The target is a BrnT family toxin from Gammaproteobacteria, possibly a single domain of the protein, and the binder is a nanobody.

Target sequence: MNITFDPAKDRLNIANHGVSLALAARLEWDLMVCREDDREDYGELRLQCFAPIADQLYCVICIEDDDDYRIISLREATPREVRNYARDRQDW

Starting nanobody: QVQLVESGGGLVRTGGSLRLSCAASGSKLSSFTVKWYRQAPGLQREWIATILVLGKTKYASSVEGRFTGSRENEETVYLYLNNLEPEDTAVYYCEVRKPGSRRSYWGQGTQVTVSS

Predicted complex (target, then binder):
Amino acid sequence: MNITFDPAKDRLNIANHGVSLALAARLEWDLMVCREDDREDYGELRLQCFAPIADQLYCVICIEDDDDYRIISLREATPREVRNYARDRQDW
Amino acid sequence: QVQLVESGGGLVRTGGSLRLSCAASGSKLSSFTVKWYRQAPGLQREWIATILVLGKTKYASSVEGRFTGSRENEETVYLYLNNLEPEDTAVYYCEVRKPGSRRSYWGQGTQVTVSS
């Protein structure tokens, strides 16, 4: 299972959100909740996923391809998103 | 604890069809990638299908065109088996995993037997 990203997208993410896409490797993916992101890319569907690093929830946008996940963006979740995550999370 | 369960197997004649289900008791599979495998006696477990979180599917060449994976609701993922042949006889398993996670969950399997 591989998590990857485009260096150009990483530079944009740092500029826009102050974090590198490399941070996605630290997410607690076992605790994630995801849904379809809006379809603005004609060739590929995007996941919107919420997962924590320690006490901070992040929103990650990625494209799934079998066992590979290409990270498009990463940012801290908003307070509303934190509340929704707490409601929707299911422990296994 | 949540348990993952395959169901829908059975005895069917060559050319027949079955629908297998993969579900977690009291939980949803909407955030999980689902993979189907099968294992015939004396053989290694063989990957046959992947159903991604958003519903895109991939198939092993041995089943492509005959088997169809589907997400029809948030609780259950299906595998439709069509035009079954005796060589499809096996125990069928689903594996579920959240994107990015190393943790997999497996069911105990459902037997499919195809008679000539």

The site on the toxin combines strand residues, including Cys34, Leu47, Glu64 and Tyr69, with loop residues such as Trp29, Asp30, Met32, Asp66, Asp67 and the terminal Trp92. Numbering is sequential along each chain, without an antibody scheme. Every structure and binding outcome here is computed, and none is measured. Each step places its mutations in the running best nanobody, initially the starting design.

## Step 1: Leu54 and Lys98

Were the binder to take on serine in place of Leu54 and arginine in place of Lys98, the predicted result would be a loss of binding. In CDR2, Leu54 lies against target Glu36, Leu45, Arg46 and Leu47, whereas the small, polar serine reaches only Leu45. In CDR3, arginine keeps lysine's hydrogen bond to the target backbone at Met32 but loses the one at Asp30. Either loss could matter, and the starting design stays.

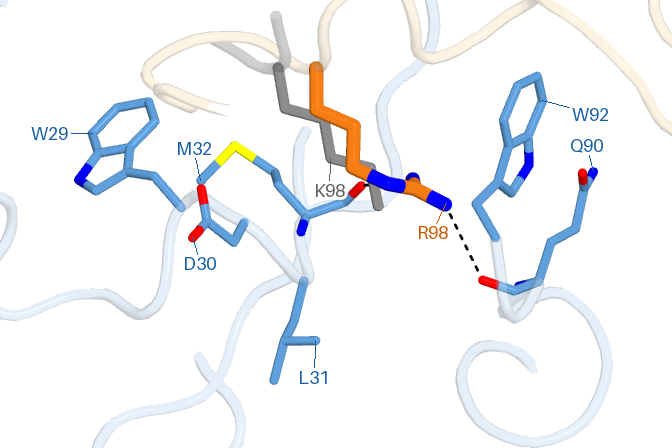
Arginine in place of Lys98 near target Asp30 and Met32, with the old side chain gray, the new one orange and target residues blue. Only one of the repeated predictions is pictured each time, with dashes for its possible hydrogen bonds; the text goes by what most predictions agree on, which may be fewer bonds.

## Step 2: Pro99, Ser101 and Arg103

Benchmarked against the running best, the variant with tyrosine in place of Pro99, threonine in place of Ser101 and aspartate in place of Arg103 ranks far lower for predicted binding. No reliable pose emerges. Before these CDR3 mutations, Pro99 rests on target Met32 and Tyr69, Ser101 hydrogen-bonds to target Asp30, and Arg103 grazes that same aspartate. Added bulk or charge repulsion could be responsible.

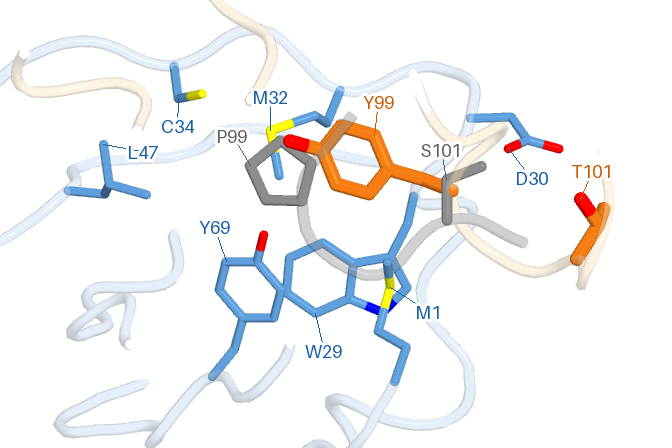
Tyrosine in place of Pro99 and threonine in place of Ser101, laid onto the earlier pose near target Trp29, Asp30, Met32 and Tyr69.

## Step 3: Ser30 and Gly100

Predicted affinity for the variant with threonine in place of Ser30 and phenylalanine in place of Gly100 goes up. Glycine scarcely meets the toxin, but the new CDR3 ring settles against its Ile3, Trp29, Cys62, Tyr69 and Ile71. Covering this hydrophobic patch is the likelier explanation, since Thr30 in CDR1 only brushes target Cys34. Both mutations carry forward.

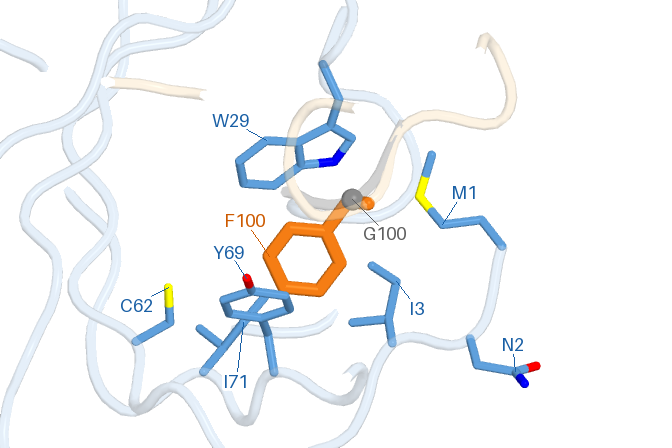
Phenylalanine in place of Gly100, with target Ile3, Trp29, Cys62, Tyr69 and Ile71.

## Step 4: Pro99 and Phe100

The variant with isoleucine in place of Pro99 and glycine in place of Phe100 is predicted to be a far weaker binder than the running best. Isoleucine adds target Cys34 and Leu47 to proline's contacts, but glycine leaves the hydrophobic patch, making just a backbone hydrogen bond to target Tyr69. The missing ring is the probable cost.

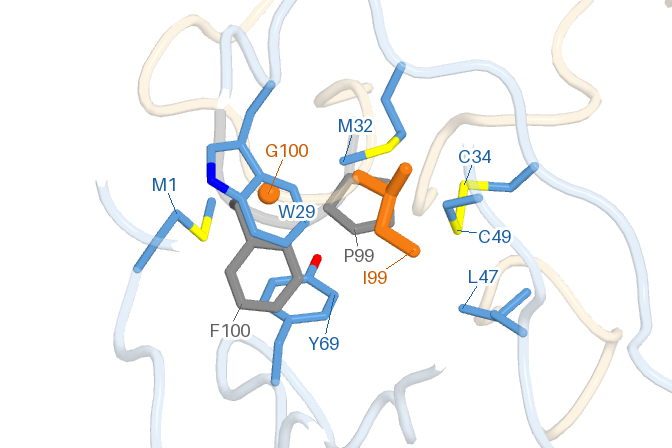
Isoleucine in place of Pro99 and glycine in place of Phe100, with target Trp29, Met32, Leu47 and Tyr69.

## Step 5: Gly26, Lys28 and Lys58

Were the binder to take on serine in place of Gly26, leucine in place of Lys28 and asparagine in place of Lys58, modelled binding would fall sharply. In CDR1, serine loses a marginal touch on target Gln90, while leucine preserves lysine's contacts there. In CDR2, neutral asparagine gives up the salt bridge to target Asp66, which may be the larger loss.

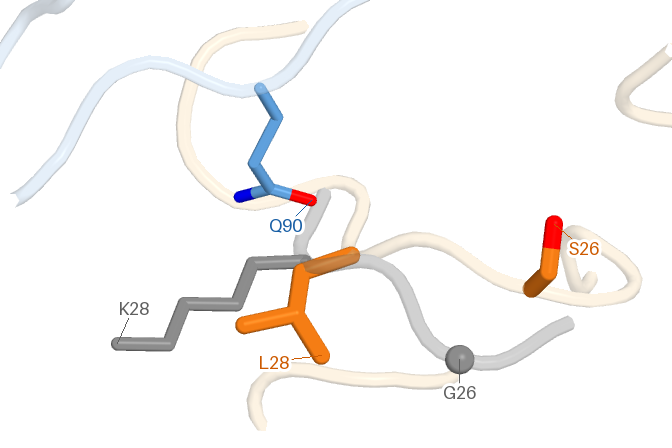
Leucine in place of Lys28 and serine in place of Gly26, beside target Gln90.

## Step 6: Leu54 and Lys58

Against the running best, the variant with proline in place of Leu54 and arginine in place of Lys58 ranks much lower for predicted binding. Neither new residue holds a stable contact. Proline abandons the surface around target Leu45 and Leu47, and it has no backbone NH to donate to target Glu64. Arginine keeps the positive charge, yet the bridge to target Asp66 disappears.

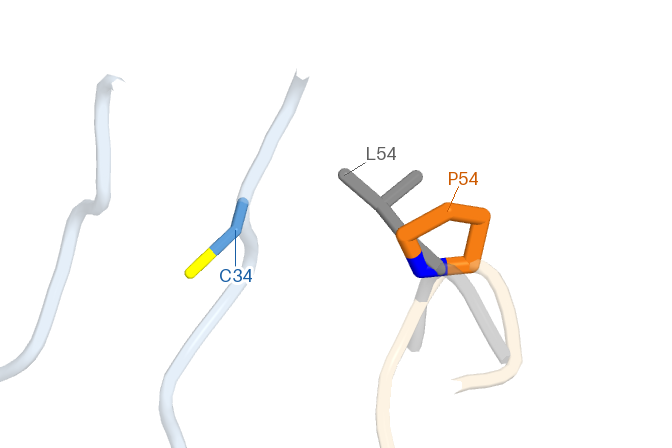
Proline in place of Leu54 near target Cys34, with the old binder laid onto the new pose.

## Step 7: Phe32, Val53 and Pro99

Predicted affinity with tyrosine in place of Phe32, isoleucine in place of Val53 and isoleucine in place of Pro99 stays about the same. Ile53 touches target Cys34 and Leu47, and Ile99 adds target Trp29, while Tyr32, Ala24 and Ser27 come away from target Trp92. Gains and losses may cancel, and the running best stays. This tolerance of Ile99 further implicates the lost ring in step 4.

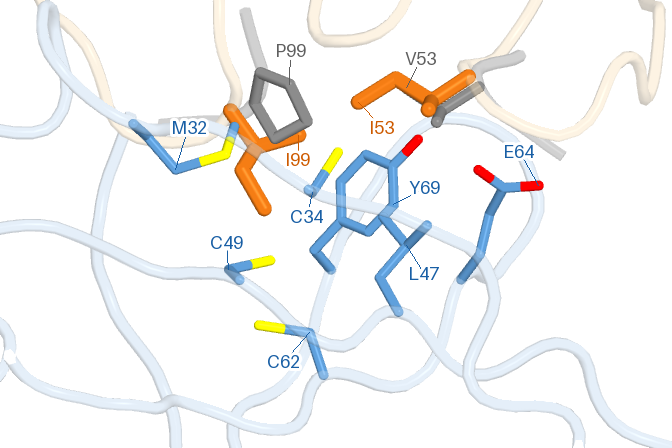
Isoleucine in place of both Pro99 and Val53, with target Met32, Cys34, Leu47 and Tyr69.

## Step 8: Lys35 and Thr50

The variant with tyrosine in place of Lys35 and arginine in place of Thr50 is expected to be a stronger binder than the running best. The salt bridge to target Asp67 passes from CDR1 to CDR2. Tyr35 only grazes the aspartate, while Arg50 both pairs with it and lies against it, as the short threonine could not. Arginine may offer a better-placed charge, and both mutations are kept.

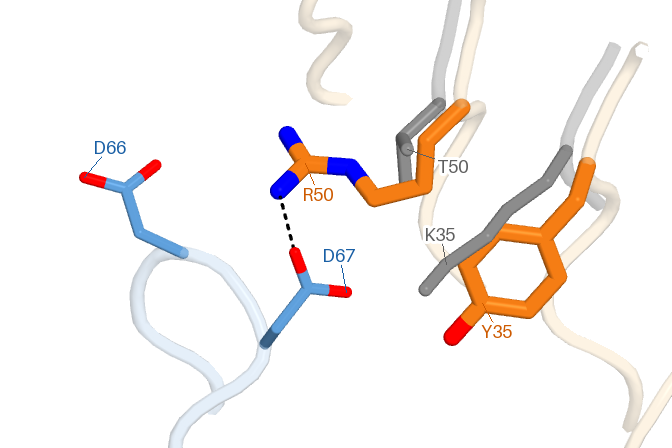
Arginine in place of Thr50 and tyrosine in place of Lys35, with target Asp66 and Asp67.

## Step 9: Ser101 and Tyr105

Were the binder to take on histidine in place of Ser101 and isoleucine in place of Tyr105, a large loss of binding would be expected. The complex cannot be modelled with confidence. The mutations remove a small hydrogen-bond partner for target Asp30 and an aromatic neighbour of target Trp92, and their effects cannot be separated.

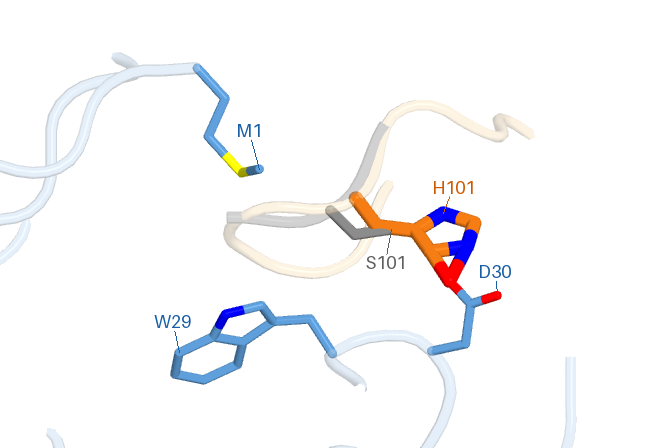
Histidine in place of Ser101, with target Met1, Trp29 and Asp30.

## Step 10: Leu29, Thr33 and Tyr105

Benchmarked against the running best, the variant with phenylalanine in place of Leu29, leucine in place of Thr33 and arginine in place of Tyr105 ranks far lower for computed binding. Arg105 still meets target Trp92, but Phe29 and Val96 lose it, suggesting a disturbed fit around the tryptophan. Nonpolar Leu33 trades threonine's hydrogen bond to target Tyr69 for contact with target Met1.

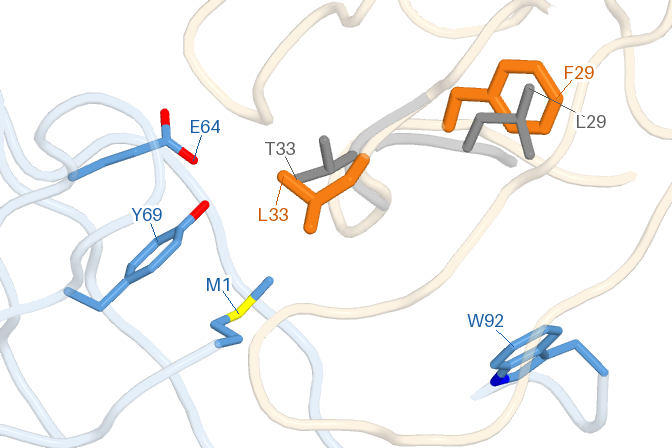
Leucine in place of Thr33 and phenylalanine in place of Leu29, with target Met1, Tyr69 and Trp92.

## Step 11: Val96 and Ser101

Predicted affinity for the variant with threonine in place of Val96 and proline in place of Ser101 drops steeply. There is no dependable pose to interpret. Threonine puts a hydroxyl where valine meets target Trp92, and proline both restricts CDR3 and removes the hydroxyl available to target Asp30. Either could be disruptive.

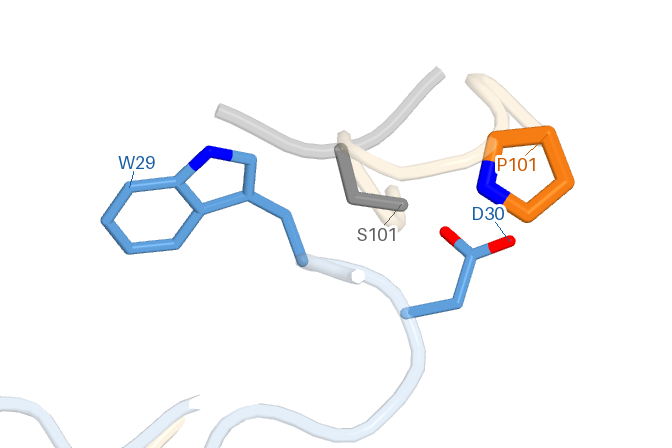
Proline in place of Ser101, laid onto the earlier pose beside target Trp29 and Asp30.

## Step 12: Lys28, Val96 and Lys98

The variant with histidine in place of Lys28 and methionine in place of both Val96 and Lys98 is modelled as a much weaker binder. His28 loses the backbone hydrogen bond to target Gln90, and Met96, Ala24 and Leu29 leave target Trp92. Met98 touches target Asp30, Met32 and Trp92 but cannot donate lysine's hydrogen bonds to the target backbone. Its extra packing apparently does not compensate.

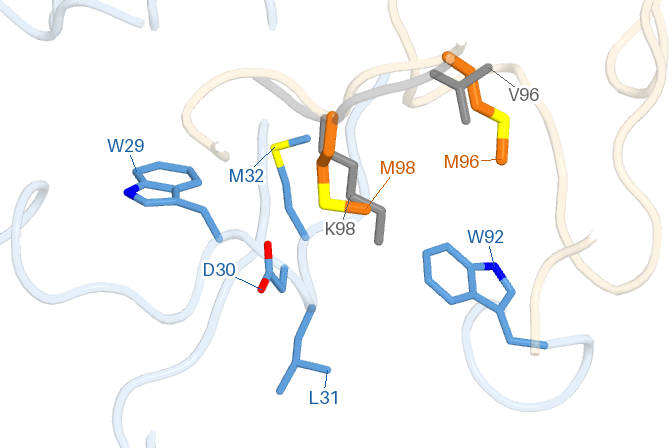
Methionine in place of both Lys98 and Val96, with target Asp30, Met32 and Trp92.

## Step 13: Ser27 and Pro99

Were the binder to take on arginine in place of Ser27 and glutamine in place of Pro99, predicted binding would weaken greatly. Arg27 keeps target Trp92 and adds target Gln90 and Asp91. Polar Gln99, however, loses target Met32, while Phe100 slips off target Ile71 and Ser101 off target Trp29. A looser CDR3 fit may outweigh the CDR1 gains.

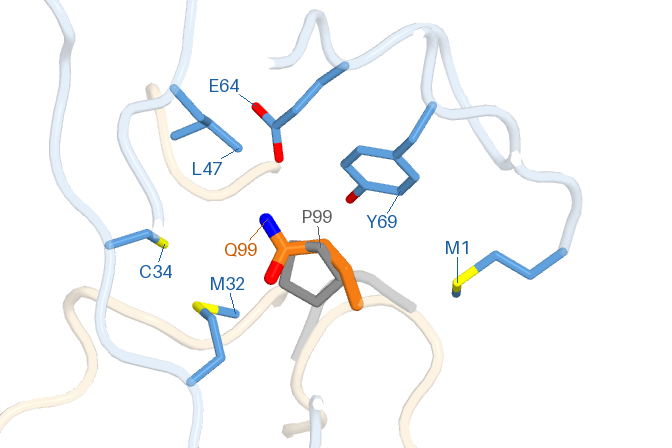
Glutamine in place of Pro99, with target Met32, Cys34 and Tyr69.

## Step 14: Ser27 and Ser31

Set beside the running best, the variant with isoleucine in place of Ser27 and threonine in place of Ser31 ranks far lower for predicted binding. Its pose is uncertain. Ser27 ordinarily sits against target Trp92, and Ser31 hydrogen-bonds to the backbone of target Cys34. Both replacements branch close to the backbone and might crowd CDR1.

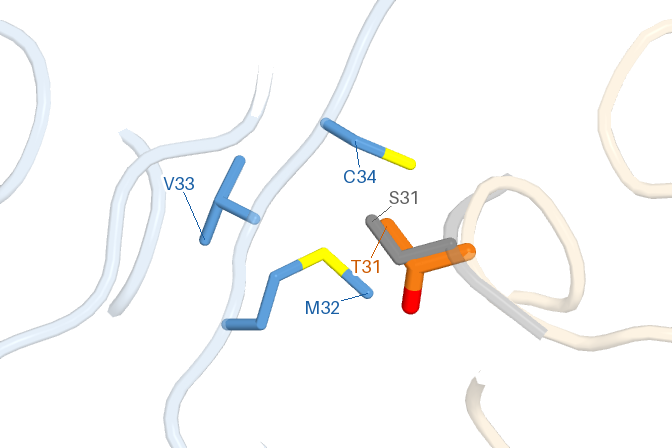
Threonine in place of Ser31, with target Met32, Val33 and Cys34.

## Step 15: Ser31 and Tyr105

Predicted affinity with asparagine in place of Ser31 and phenylalanine in place of Tyr105 goes down markedly. Asn31 keeps the hydrogen bond to target Cys34 and adds packing there and on target Val33, while Phe105 stays on target Trp92. Binder Lys56 loses a salt bridge to target Asp66, but Arg50 gains one. The contacts do not explain so large a drop.

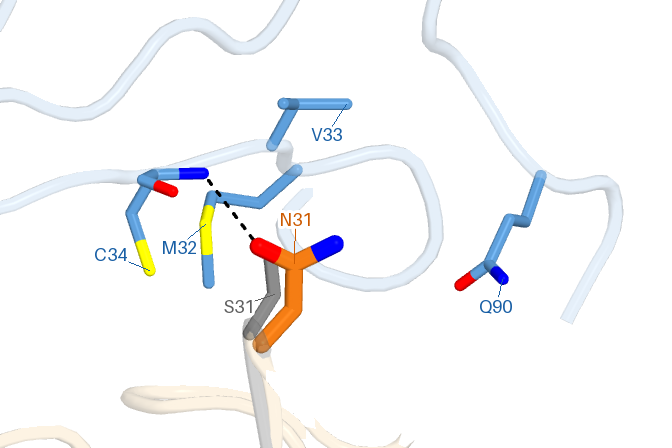
Asparagine in place of Ser31, with target Val33, Cys34 and Gln90.

## Step 16: Thr33, Lys98 and Phe100

The variant with lysine in place of Thr33, arginine in place of Lys98 and tyrosine in place of Phe100 is predicted to be a stronger binder than the running best. Lys33 keeps the hydrogen bond to target Tyr69 and extends to the toxin's acidic residues, lying on Glu64, bonding to the Asp66 backbone and forming a salt bridge with Asp67. Binder Arg50 shifts to target Asp66, and Tyr35 hydrogen-bonds to target Asp67.

Arg98 adds target Gln90 to its backbone partners, while Tyr100 stays on the hydrophobic patch, gaining target Asn2 but losing Cys62 and Ile71. The richer polar network plausibly helps, though no mutation is isolated. All three carry forward, including the arginine that accompanied a loss in step 1.

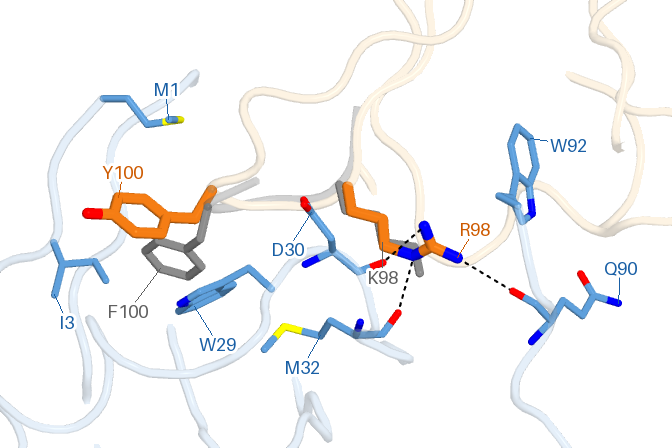
Tyrosine in place of Phe100 and arginine in place of Lys98, with target Ile3, Trp29, Asp30, Met32 and Gln90.

## Step 17: Lys28, Phe32 and Arg98

Were the binder to take on histidine in place of Lys28, methionine in place of Phe32 and leucine in place of Arg98, the computed result would be a large loss of binding. His28 keeps target Gln90 and Met32 of the binder keeps target Trp92. Leu98 touches target Asp30 and Trp92 but forfeits arginine's hydrogen bonds to the target backbone. As in step 12, losing that donor is a likely contributor.

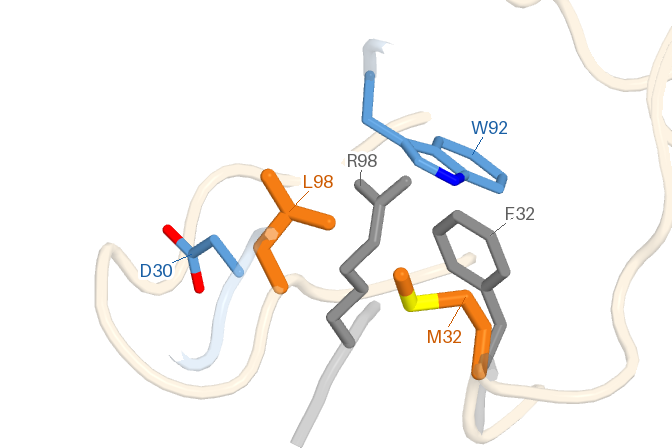
Leucine in place of Arg98 and methionine in place of Phe32 near target Asp30 and Trp92, with the old binder laid onto the new pose.

## Step 18: Ser31, Phe32 and Leu54

Benchmarked against the running best, the variant with tyrosine in place of Ser31, isoleucine in place of Phe32 and valine in place of Leu54 ranks far lower for predicted binding. Tyr31 lies on target Val33 and Cys34 without serine's hydrogen bond. Ile32 retains target Trp92, and Val54 trades target Arg46 for Arg35. Binder Tyr35 and Arg98 also lose hydrogen bonds, to target Asp67 and Met32 respectively, suggesting a shifted fit.

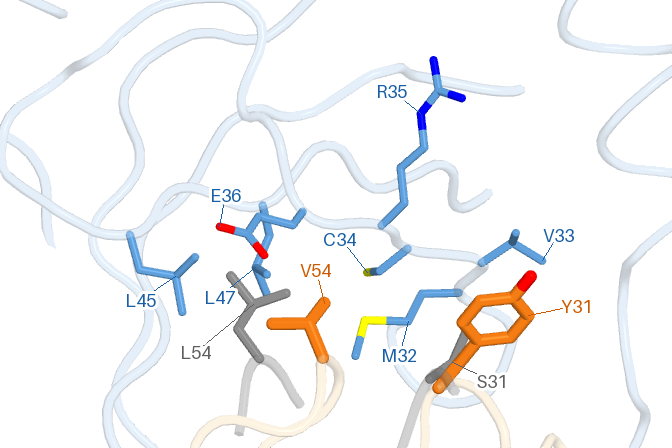
Valine in place of Leu54 and tyrosine in place of Ser31, with target Val33, Cys34, Leu45 and Leu47.

## The resulting design

The best design overall comes from step 16 and carries Thr30, Lys33, Tyr35, Arg50, Arg98 and Tyr100. It is predicted to bind far better than the start, with a confidently modelled interface.

Final nanobody: QVQLVESGGGLVRTGGSLRLSCAASGSKLTSFKVYWYRQAPGLQREWIARILVLGKTKYASSVEGRFTGSRENEETVYLYLNNLEPEDTAVYYCEVRRPYSRRSYWGQGTQVTVSS

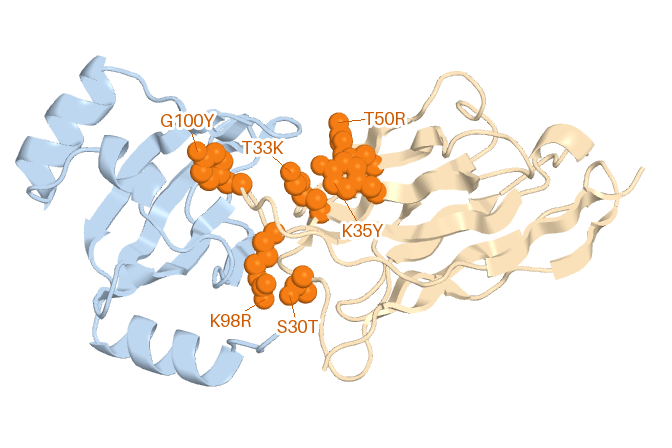
The whole final complex, with the target pale blue, the binder pale orange and side chains that differ from the start as orange spheres.

## What the predictions favor

Because mutations always come in groups, these preferences are inferences. The predictions favor an aromatic ring at binder position 100 over target Ile3, Trp29 and Tyr69, with proline or isoleucine beside it at 99. They favor positive side chains at 33, 50 and 58 facing target Asp66 and Asp67, and lysine or arginine at 98 donating hydrogen bonds to the target backbone at Asp30 and Met32.

They also favor keeping Leu54 against target Leu45 and Leu47, and the cradle for target Trp92 that includes binder Leu29, Phe32, Val96 and Tyr105, although step 7 tolerates some loosening there. The small serines at 27, 31 and 101 are best retained, since every variant replacing one fares far worse in prediction. The main things to avoid are removing the ring at 100, placing a nonpolar residue at 98, and exchanging hydrogen bonds or salt bridges for extra bulk.